# Reading a Nanobody Interface on KaiB, One Substitution at a Time

## The two sequences

The target is KaiB, a bacterial circadian clock protein. The binder is a nanobody, a single antibody domain that reaches its target mainly through three loops, CDR1, CDR2 and CDR3. Residue numbers simply count along each chain as shown, not by an antibody numbering scheme.

Target, KaiB: MRVTMASPRAAGAEIWELRLYVADRSPNCLLALANLEDACEKYLAGRYQLEVVDLQKDPRRAADDQILAVPTLVRRLPEPVRKVVGDLSDTDRLLAGLQLRRIDGAT

Starting binder: DVQLQASGGGSVQAGGSLRLSCVASQNISDLSSMGWYRQVPGSQRERVALIFDDDELLAGSVEGRFTISRDNAKNSIYLQMNNLKPEDSAVYYCRAFYSFPYWGQGTQVTVSS

This is the structural model for those sequences.
Amino acid sequence: MRVTMASPRAAGAEIWELRLYVADRSPNCLLALANLEDACEKYLAGRYQLEVVDLQKDPRRAADDQILAVPTLVRRLPEPVRKVVGDLSDTDRLLAGLQLRRIDGAT
Amino acid sequence: DVQLQASGGGSVQAGGSLRLSCVASQNISDLSSMGWYRQVPGSQRERVALIFDDDELLAGSVEGRFTISRDNAKNSIYLQMNNLKPEDSAVYYCRAFYSFPYWGQGTQVTVSS
């Protein structure tokens, strides 16, 4: 694919790469995953890929993004890399951590 | 690519029960999550229930009334809806998530008072 063209690097043209690291079946980790999936569809529909990394199943993956706590969301793209720790229940904090603007009243 | 077929909707009186089914075209054990969302015309889809392997998360408005379950052998998930209320009326969508969501066609649930 020659997508390059071009162009200015408009944020809406890029696919966001997100990872959510979880380590246990705690309500916080399940809620973080659900909140993240909902936010991605509301604010990034068609423009993201999300990988869920279960550190109970594959603990060596914590080194990939230097994960010290769970749950932790990592935005790998667009750069710069961002991390948001916690259950992601505070939508304003999640949007700020991802550098997204809340869409009010959508049309 | 995952294709999903939801069924089991219908009309019921308040207090009644319905059971929704969703069959996936591929092995569901490889998915990150599956679950049910619902949508009323003019609103965005809202989460009802998700299942992550053997763990479940239910929306507060349906906790105690709805149960989600999975049958890997049939590549299916189910939503048992008890004590239905008029506000549960919506189109219910099955969703599977791998790197991004895959949506089934909806099945209508209508609860009359």

Every structure, contact and change in binding described here is a computational estimate, not a measurement.

## The site

The target's surface here mixes greasy and charged residues. L30, L31, L33 and A34 offer a hydrophobic strip on a helix, with the acids E37, D38 and E41 further along it. Nearby lie the acids D24 and D54, the bases R25 and K57, and the strand residues V22, Y48, L50 and V52.

In the starting model, the binder's CDR2 covers the leucines with F52 and L57, while D53 and D55 pair with the target's bases. In CDR3, R95 forms a salt bridge with the target's E37, F97 and F100 lie against Y48, and P101 rests on E41. Each mutant below is compared with the parent, meaning the best design so far.

## CDR2 over the leucines

Thinking about L57Y for the binder, near the end of CDR2. Worth it?

Result: Probably not; binding is predicted to fall, and the parent stays. L57 packs on the target's L31, and so does Y57. The differences lie elsewhere: the pose shifts, and the binder's D53 and D55 lose their salt bridges with the target's R25. Those lost charge pairs may explain the fall.

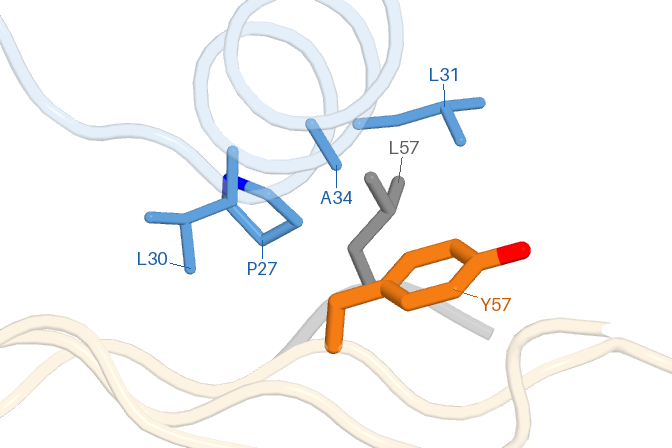
L57Y in close-up, with the old side chain in gray, the new one in orange and the target's P27, L30, L31 and A34 in blue. These views use one predicted model apiece and draw its polar contacts as dashes; some don't hold up in repeat predictions, and the text doesn't count them.

I hope you don't mind my asking, but does L50N + F52Y + D55E + R95Y, spread over CDR2 and CDR3, reduce how well the binder holds onto the target?

Result: Yes, the hold is predicted to be reduced, and the parent is kept. N50 trades packing on the target's A34 for an H-bond to E37, and Y52 gains an H-bond to D54 but no longer packs on L33. E55 loses the salt bridge with R25, and Y95 replaces the one with E37 by an H-bond. Losing two charge pairs may outweigh the new H-bonds, though the four substitutions cannot be judged separately.

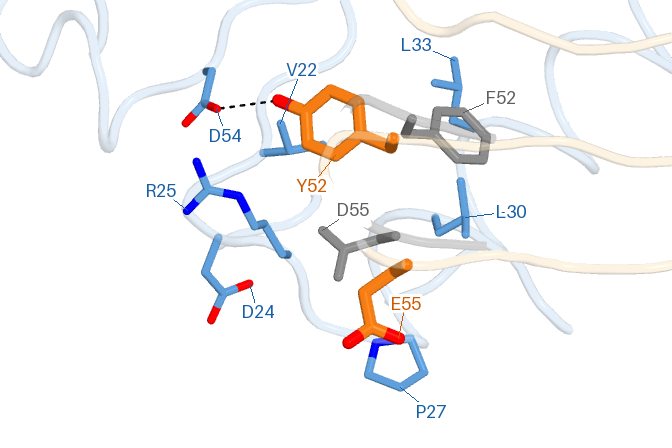
F52Y and D55E in close-up beside target residues including R25, L30, L33 and D54.

If the F52R variant were made, swapping an aromatic ring in CDR2 for a positive charge, would it lose its grip on the target?

Result: No, its grip is predicted to tighten, and this mutant becomes the new parent. F52 packs on the target's L30 and L33. R52 gives that up for a salt bridge with D54, although it also sits near the like-charged K57. D53 and D55 lose their salt bridges with R25, so the gain has a cost. Pairing with the acid D54 is the likely benefit.

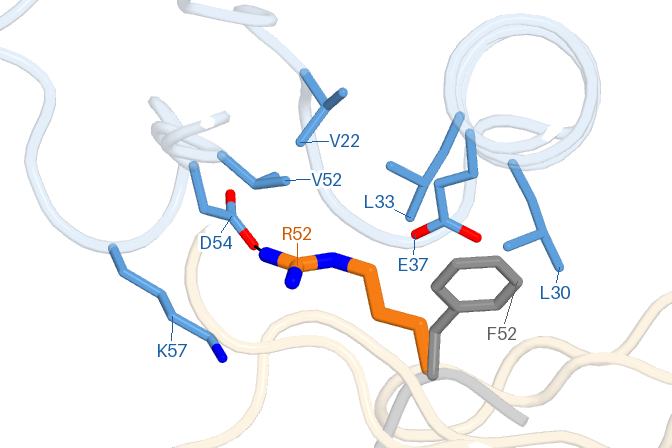
F52R in close-up among target residues including L30, L33, D54 and K57.

## The end of CDR3

Does the P101L variant, altered at the last position of CDR3, represent an improvement in binding to the target?

Result: No, a large regression is predicted, and the parent stays. P101 packs on the target's E41; L101 packs on both E37 and E41, so local contact actually grows. Away from the substitution, the binder's D53 loses its salt bridge with K57. That may contribute, but the contacts don't really account for so large a drop.

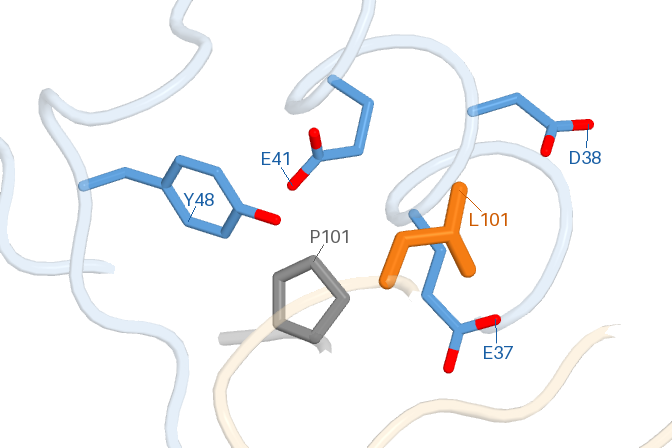
P101L in close-up beside the target's E37, D38, E41 and Y48.

Could I trouble you to assess whether D53N + D55E + F100Y + P101L, two substitutions in CDR2 and two in CDR3, turns this binder into a better or a worse binder?

Result: A worse binder, by prediction, so the parent is unchanged. N53 gains an H-bond to the target's D24 but gives up the salt bridge with K57. E55 forms an H-bond to the backbone of R25 while sitting near the like-charged D24. Y100 only grazes Y48, where F100 packs, and L101 still packs on E41. The missing K57 pair is one plausible cause; P101L, which also lowers predicted binding alone, is another.

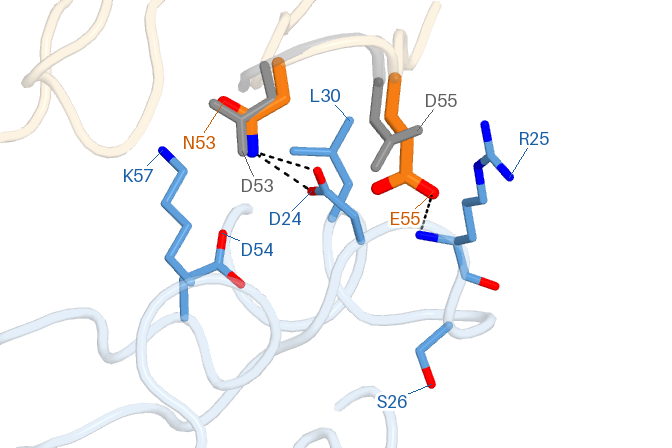
D53N and D55E in close-up near target residues including D24, R25 and K57.

## All three loops

Thinking about S32I + L50N + D53Y + D55M for the binder, one substitution in CDR1 and three in CDR2. Worth it?

Result: Probably not; binding is predicted to fall a long way, and the parent stays. I32 adds packing on the target's L33 to that on V52, and M55 packs on R25, S26 and P27. Y53 swaps a salt bridge with K57 for H-bonds to K57 and D54. N50, however, merely grazes A34 and E37, where L50 packs on L30 and A34. Putting a polar side chain against that greasy patch may hurt, but the mutant doesn't isolate it.

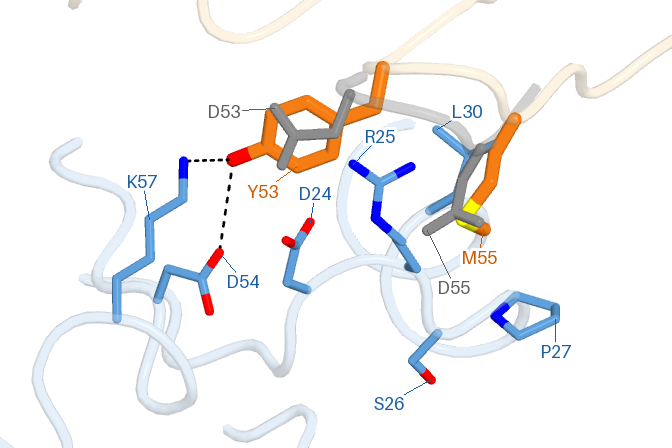
D53Y and D55M in close-up beside target residues including D24, R25, P27 and K57.

I hope you don't mind my asking, but does S32L + E56Q + S99G + P101T, which touches every CDR, reduce how well the binder holds onto the target?

Result: Yes, the hold is predicted to be much reduced, and the parent is kept. L32 packs on the target's V52 just as S32 does, and Q56 grazes L30 just as E56 does. G99 drops the backbone H-bonds with L50, and T101 loses contact with E41. The pose also shifts, costing the H-bonds from S33 to E37 and from Y37 to D38. This lost polar contact may explain the fall, without showing which substitution matters most.

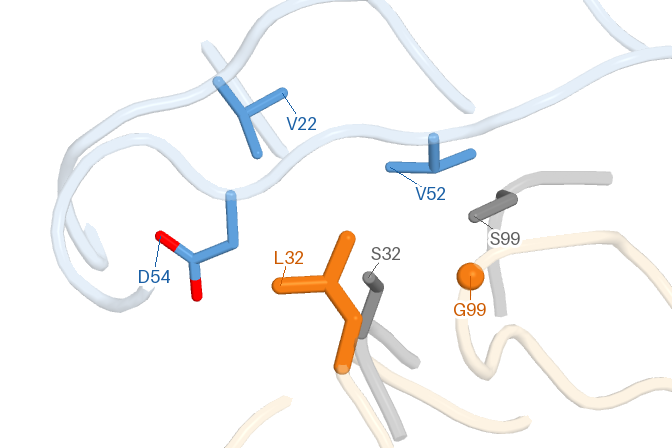
S32L and S99G in close-up near the target's V22, V52 and D54, with the old binder laid onto the new pose.

If the P101R variant were made, placing a long positive side chain at the end of CDR3, would it lose its grip on the target?

Result: Yes, its grip is predicted to loosen greatly, and the parent remains. P101 packs on the target's E41, while R101 packs on Y48 and forms no salt bridge with that acid. The pose shifts, and the H-bonds from S33 to E37 and from Y37 to D38 disappear. A likely reading is that the bulkier side chain disturbs the fit at this spot.

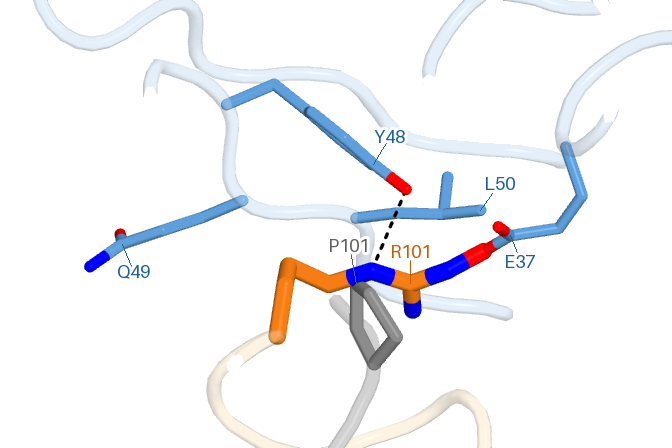
P101R in close-up beside the target's E37, Y48, Q49 and L50, with the old binder laid onto the new pose.

## Position 52 and the middle of CDR3

Does the R52L variant, which puts a greasy side chain at a charged CDR2 position, represent an improvement in binding to the target?

Result: No, a regression is predicted, and the parent stays. R52 has a salt bridge with the target's D54; L52 packs on L30 instead. The swap also removes R52's unfavorable closeness to K57, yet that relief doesn't rescue the mutant. Losing the charge pair with D54 is the likely reason.

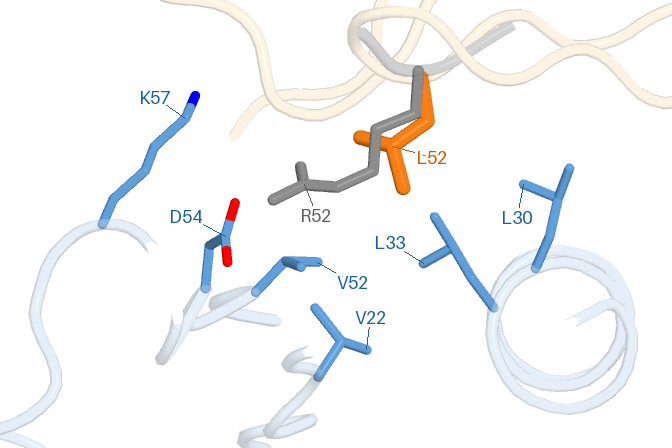
R52L in close-up among target residues including L30, L33, D54 and K57.

Could I trouble you to assess whether D54Q + F97S + Y98K + S99G, one substitution in CDR2 and three in a row in CDR3, turns this binder into a better or a worse binder?

Result: A better binder, by prediction, and the new parent. Q54 gains an H-bond to the target's R25. S97 exchanges F97's packing on E37, Y48 and L50 for an H-bond to E37 and packing on L33. K98 grazes E37, and G99 gives up the backbone H-bonds with L50. As the pose shifts, R47 gains an H-bond to N35, and R52 packs on L30. The added polar contacts may outweigh the lost ones, but the credit belongs to the group.

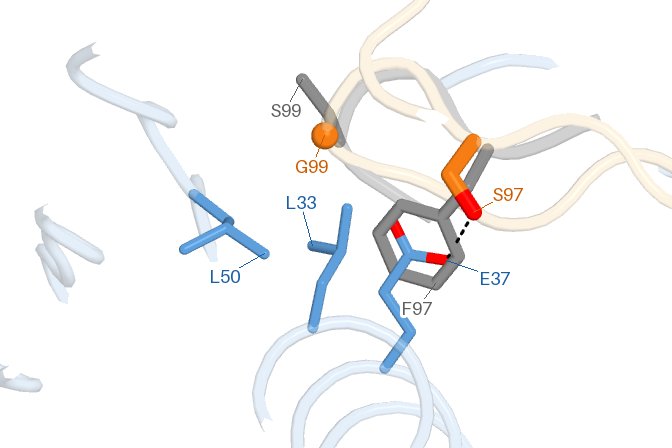
F97S and S99G in close-up beside the target's L33, E37 and L50, with the old binder laid onto the new pose.

## The charged rim

Thinking about D55A for the binder, trimming an acidic CDR2 side chain to a methyl group. Worth it?

Result: Not for binding; no real change is predicted, and the parent stays. The D55 side chain forms H-bonds to the backbone of the target's R25 and S26 and packs on R25, S26 and L30. A55 keeps only packing on R25. Meanwhile, the backbones of D53 and Q54 gain H-bonds to D24, which may make up for the loss.

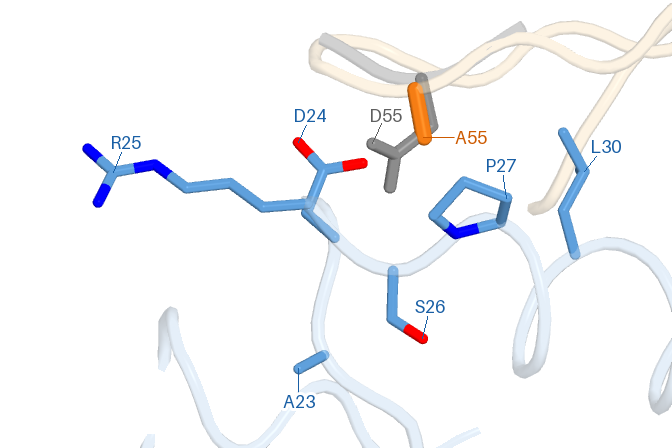
D55A in close-up near target residues including D24, R25, S26 and L30.

I hope you don't mind my asking, but does F100R, which replaces an aromatic ring in CDR3 with a positive charge, reduce how well the binder holds onto the target?

Result: No, the hold is predicted to become firmer, and this mutant is the new parent. F100 packs on the target's E41, whereas R100 forms a salt bridge with it. S97 loses its packing on L33, but the overall prediction still improves. Matching a positive side chain to an acid is the likely reason.

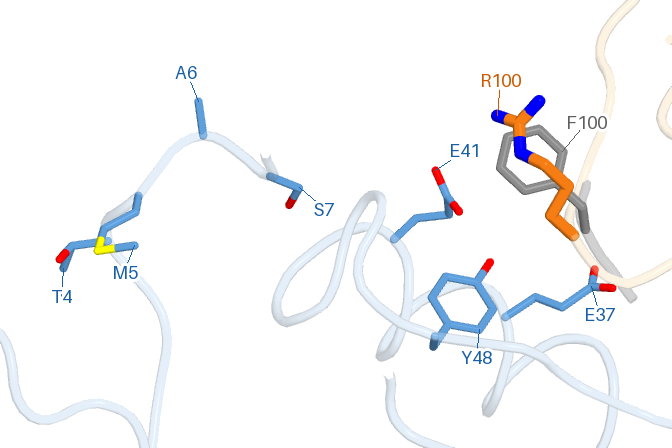
F100R in close-up beside target residues including E37, E41 and Y48.

If the S32W + R52G + D55Y + K98Y variant were made, with substitutions in all three CDRs, would it lose its grip on the target?

Result: Yes, its grip is predicted to loosen greatly, and the parent is kept. W32 spreads over the target's V22, R25, L33, V52 and D54, and Y55 packs on R25, S26 and P27. G52, though, has no side chain to pair with D54, and D53 loses its salt bridge with K57. Y98 grazes E37 as K98 does. More aromatic contact apparently fails to replace the lost charge pairs, though the substitutions came together.

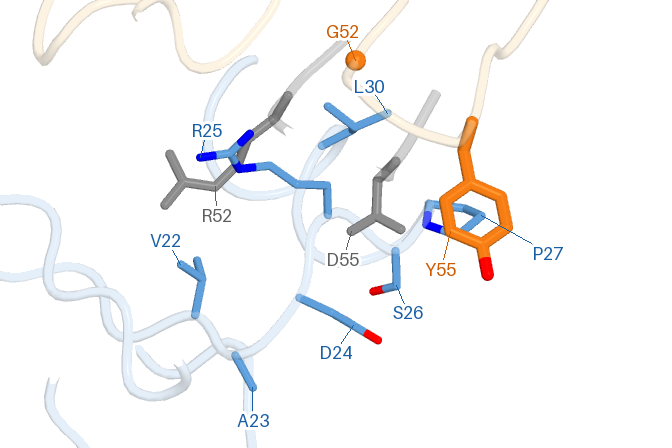
R52G and D55Y in close-up near target residues including D24, R25, P27 and L30.

## Small changes and tight places

Does the I51V variant, one methylene group shorter in CDR2, represent an improvement in binding to the target?

Result: No; binding is predicted to be neither better nor worse, and the parent stays. Both I51 and V51 make only light contact with the target's L30. So small a trim between two greasy side chains probably leaves the interface much as it was.

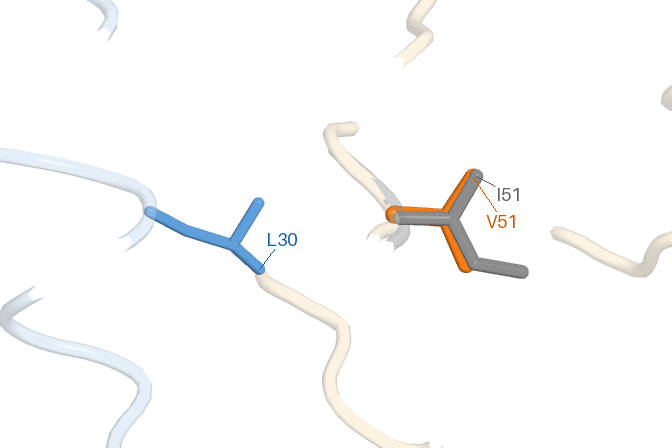
I51V in close-up beside the target's L30.

Could I trouble you to assess whether P101S, a small polar side chain at the end of CDR3, turns this binder into a better or a worse binder?

Result: A worse binder, by prediction, so the parent is unchanged. P101 packs on the target's E37 and E41. S101 still packs on E41 and adds H-bonds to E41 and Y48, but the pose shifts. R52 loses its packing on L30, and D55 loses its H-bond to the backbone of R25. The disturbed CDR2 contacts may cost more than the new H-bonds bring.

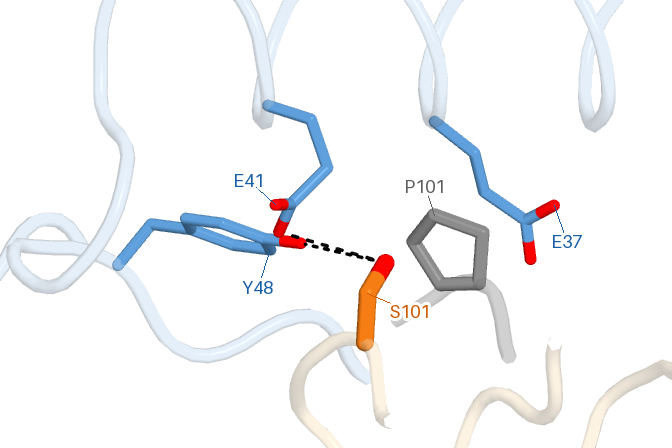
P101S in close-up beside the target's E37, E41 and Y48.

Thinking about G99A for the binder, adding a single methyl group in CDR3. Worth it?

Result: Probably not; binding is predicted to fall, and the parent stays. G99 lightly touches the target's E37, Y48 and L50, and A99 lightly touches Y48 and L50. That difference is too small to explain the result. Perhaps there is little room for even a methyl group.

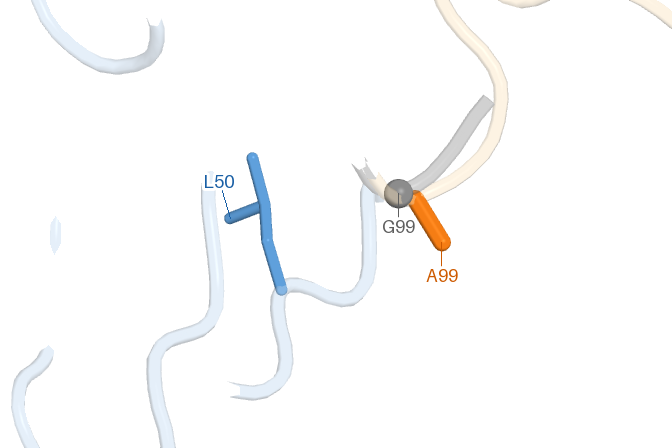
G99A in close-up beside the target's L50.

I hope you don't mind my asking, but does E56S, which removes a negative charge from CDR2, reduce how well the binder holds onto the target?

Result: No, the hold is predicted to be unaffected, and the parent stays. E56 and S56 both just graze the target's L30. With no charge partner at this position, E56 probably has little to lose.

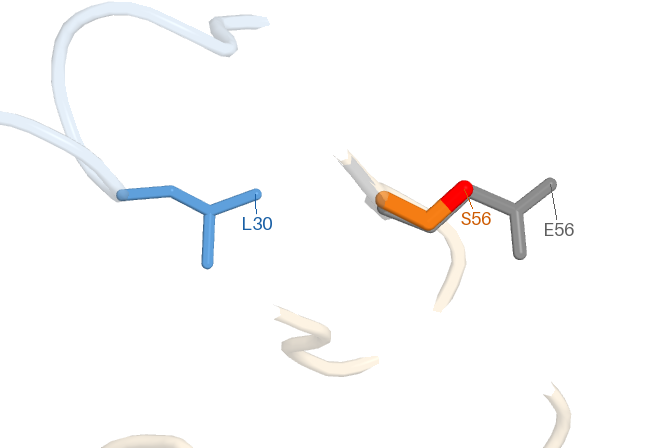
E56S in close-up beside the target's L30.

If the S33R variant were made, putting a large charged side chain in CDR1, would it lose its grip on the target?

Result: Yes, its grip is predicted to loosen greatly, and the parent stays. S33 lightly touches the target's L30 and L33. For R33 the model settles on no reliable placement, so its contacts can't be read. A long, charged side chain probably suits this spot beside two leucines poorly.

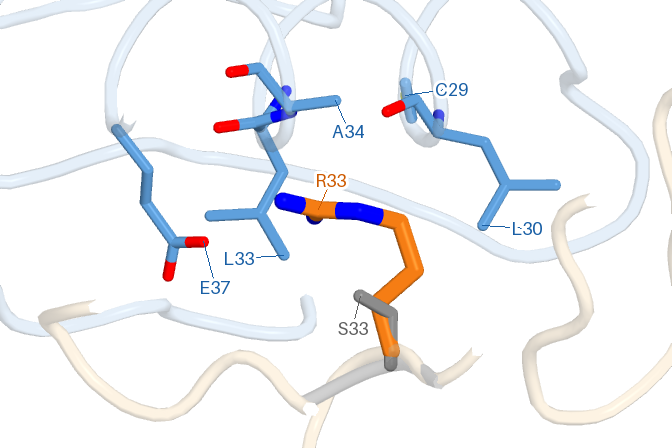
S33R in close-up near target residues including L30, L33 and E37, with the variant laid onto the earlier design's pose.

## The final design

The best design overall is the F100R mutant, which carries F52R, D54Q, F97S, Y98K, S99G and F100R relative to the start. Its predicted binding is far better than the starting binder's, and its modelled interface is confident.

Final binder: DVQLQASGGGSVQAGGSLRLSCVASQNISDLSSMGWYRQVPGSQRERVALIRDQDELLAGSVEGRFTISRDNAKNSIYLQMNNLKPEDSAVYYCRASKGRPYWGQGTQVTVSS

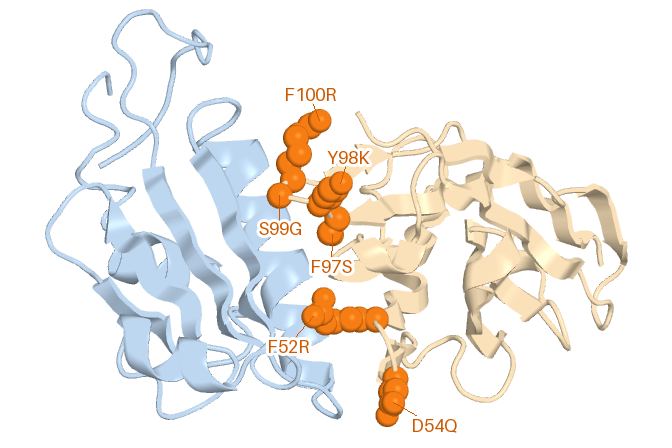
The whole modelled complex, with the target in pale blue, the final binder in pale orange and the side chains that differ from the start as orange spheres.

## What this target wants from a binder

The predictions favor positive side chains facing the target's acids. The clearest cases are binder positions 52 and 100. Arginine at 52 pairs with D54: it beats phenylalanine there, and replacing it with leucine alone lowers predicted binding. Arginine at 100 pairs with E41 and beats phenylalanine. R95, which reaches E37 and D38, fits the same pattern, but it was replaced only within a group. A positive charge isn't enough by itself, as P101R and S33R both show.

D53 supplies the opposite charge, pairing with K57 despite the nearby acids D24 and D54. Its replacements appear only in groups that fell, so keeping it is sensible rather than proven. Q54, S97, K98 and G99 arrived together and should be credited together.

The leucine strip favors greasy side chains at L50 and L57. Tyrosine at 57 is predicted to be worse, while asparagine at 50 was tried only in losing groups. Position 101 favors proline: leucine, arginine and serine each lower predicted binding alone, even when they add contacts. Position 33 should avoid arginine, and position 99 favors glycine over alanine. Larger residues at 32 appear only in groups that fell sharply, so the case against them is weaker.

Other positions look forgiving. I51V, D55A and E56S leave the prediction about the same, which makes them reasonable places to vary for other purposes. The broader lesson is that counting contacts can mislead: a substitution may gain one locally and still lose through a shifted pose or a broken charge pair elsewhere.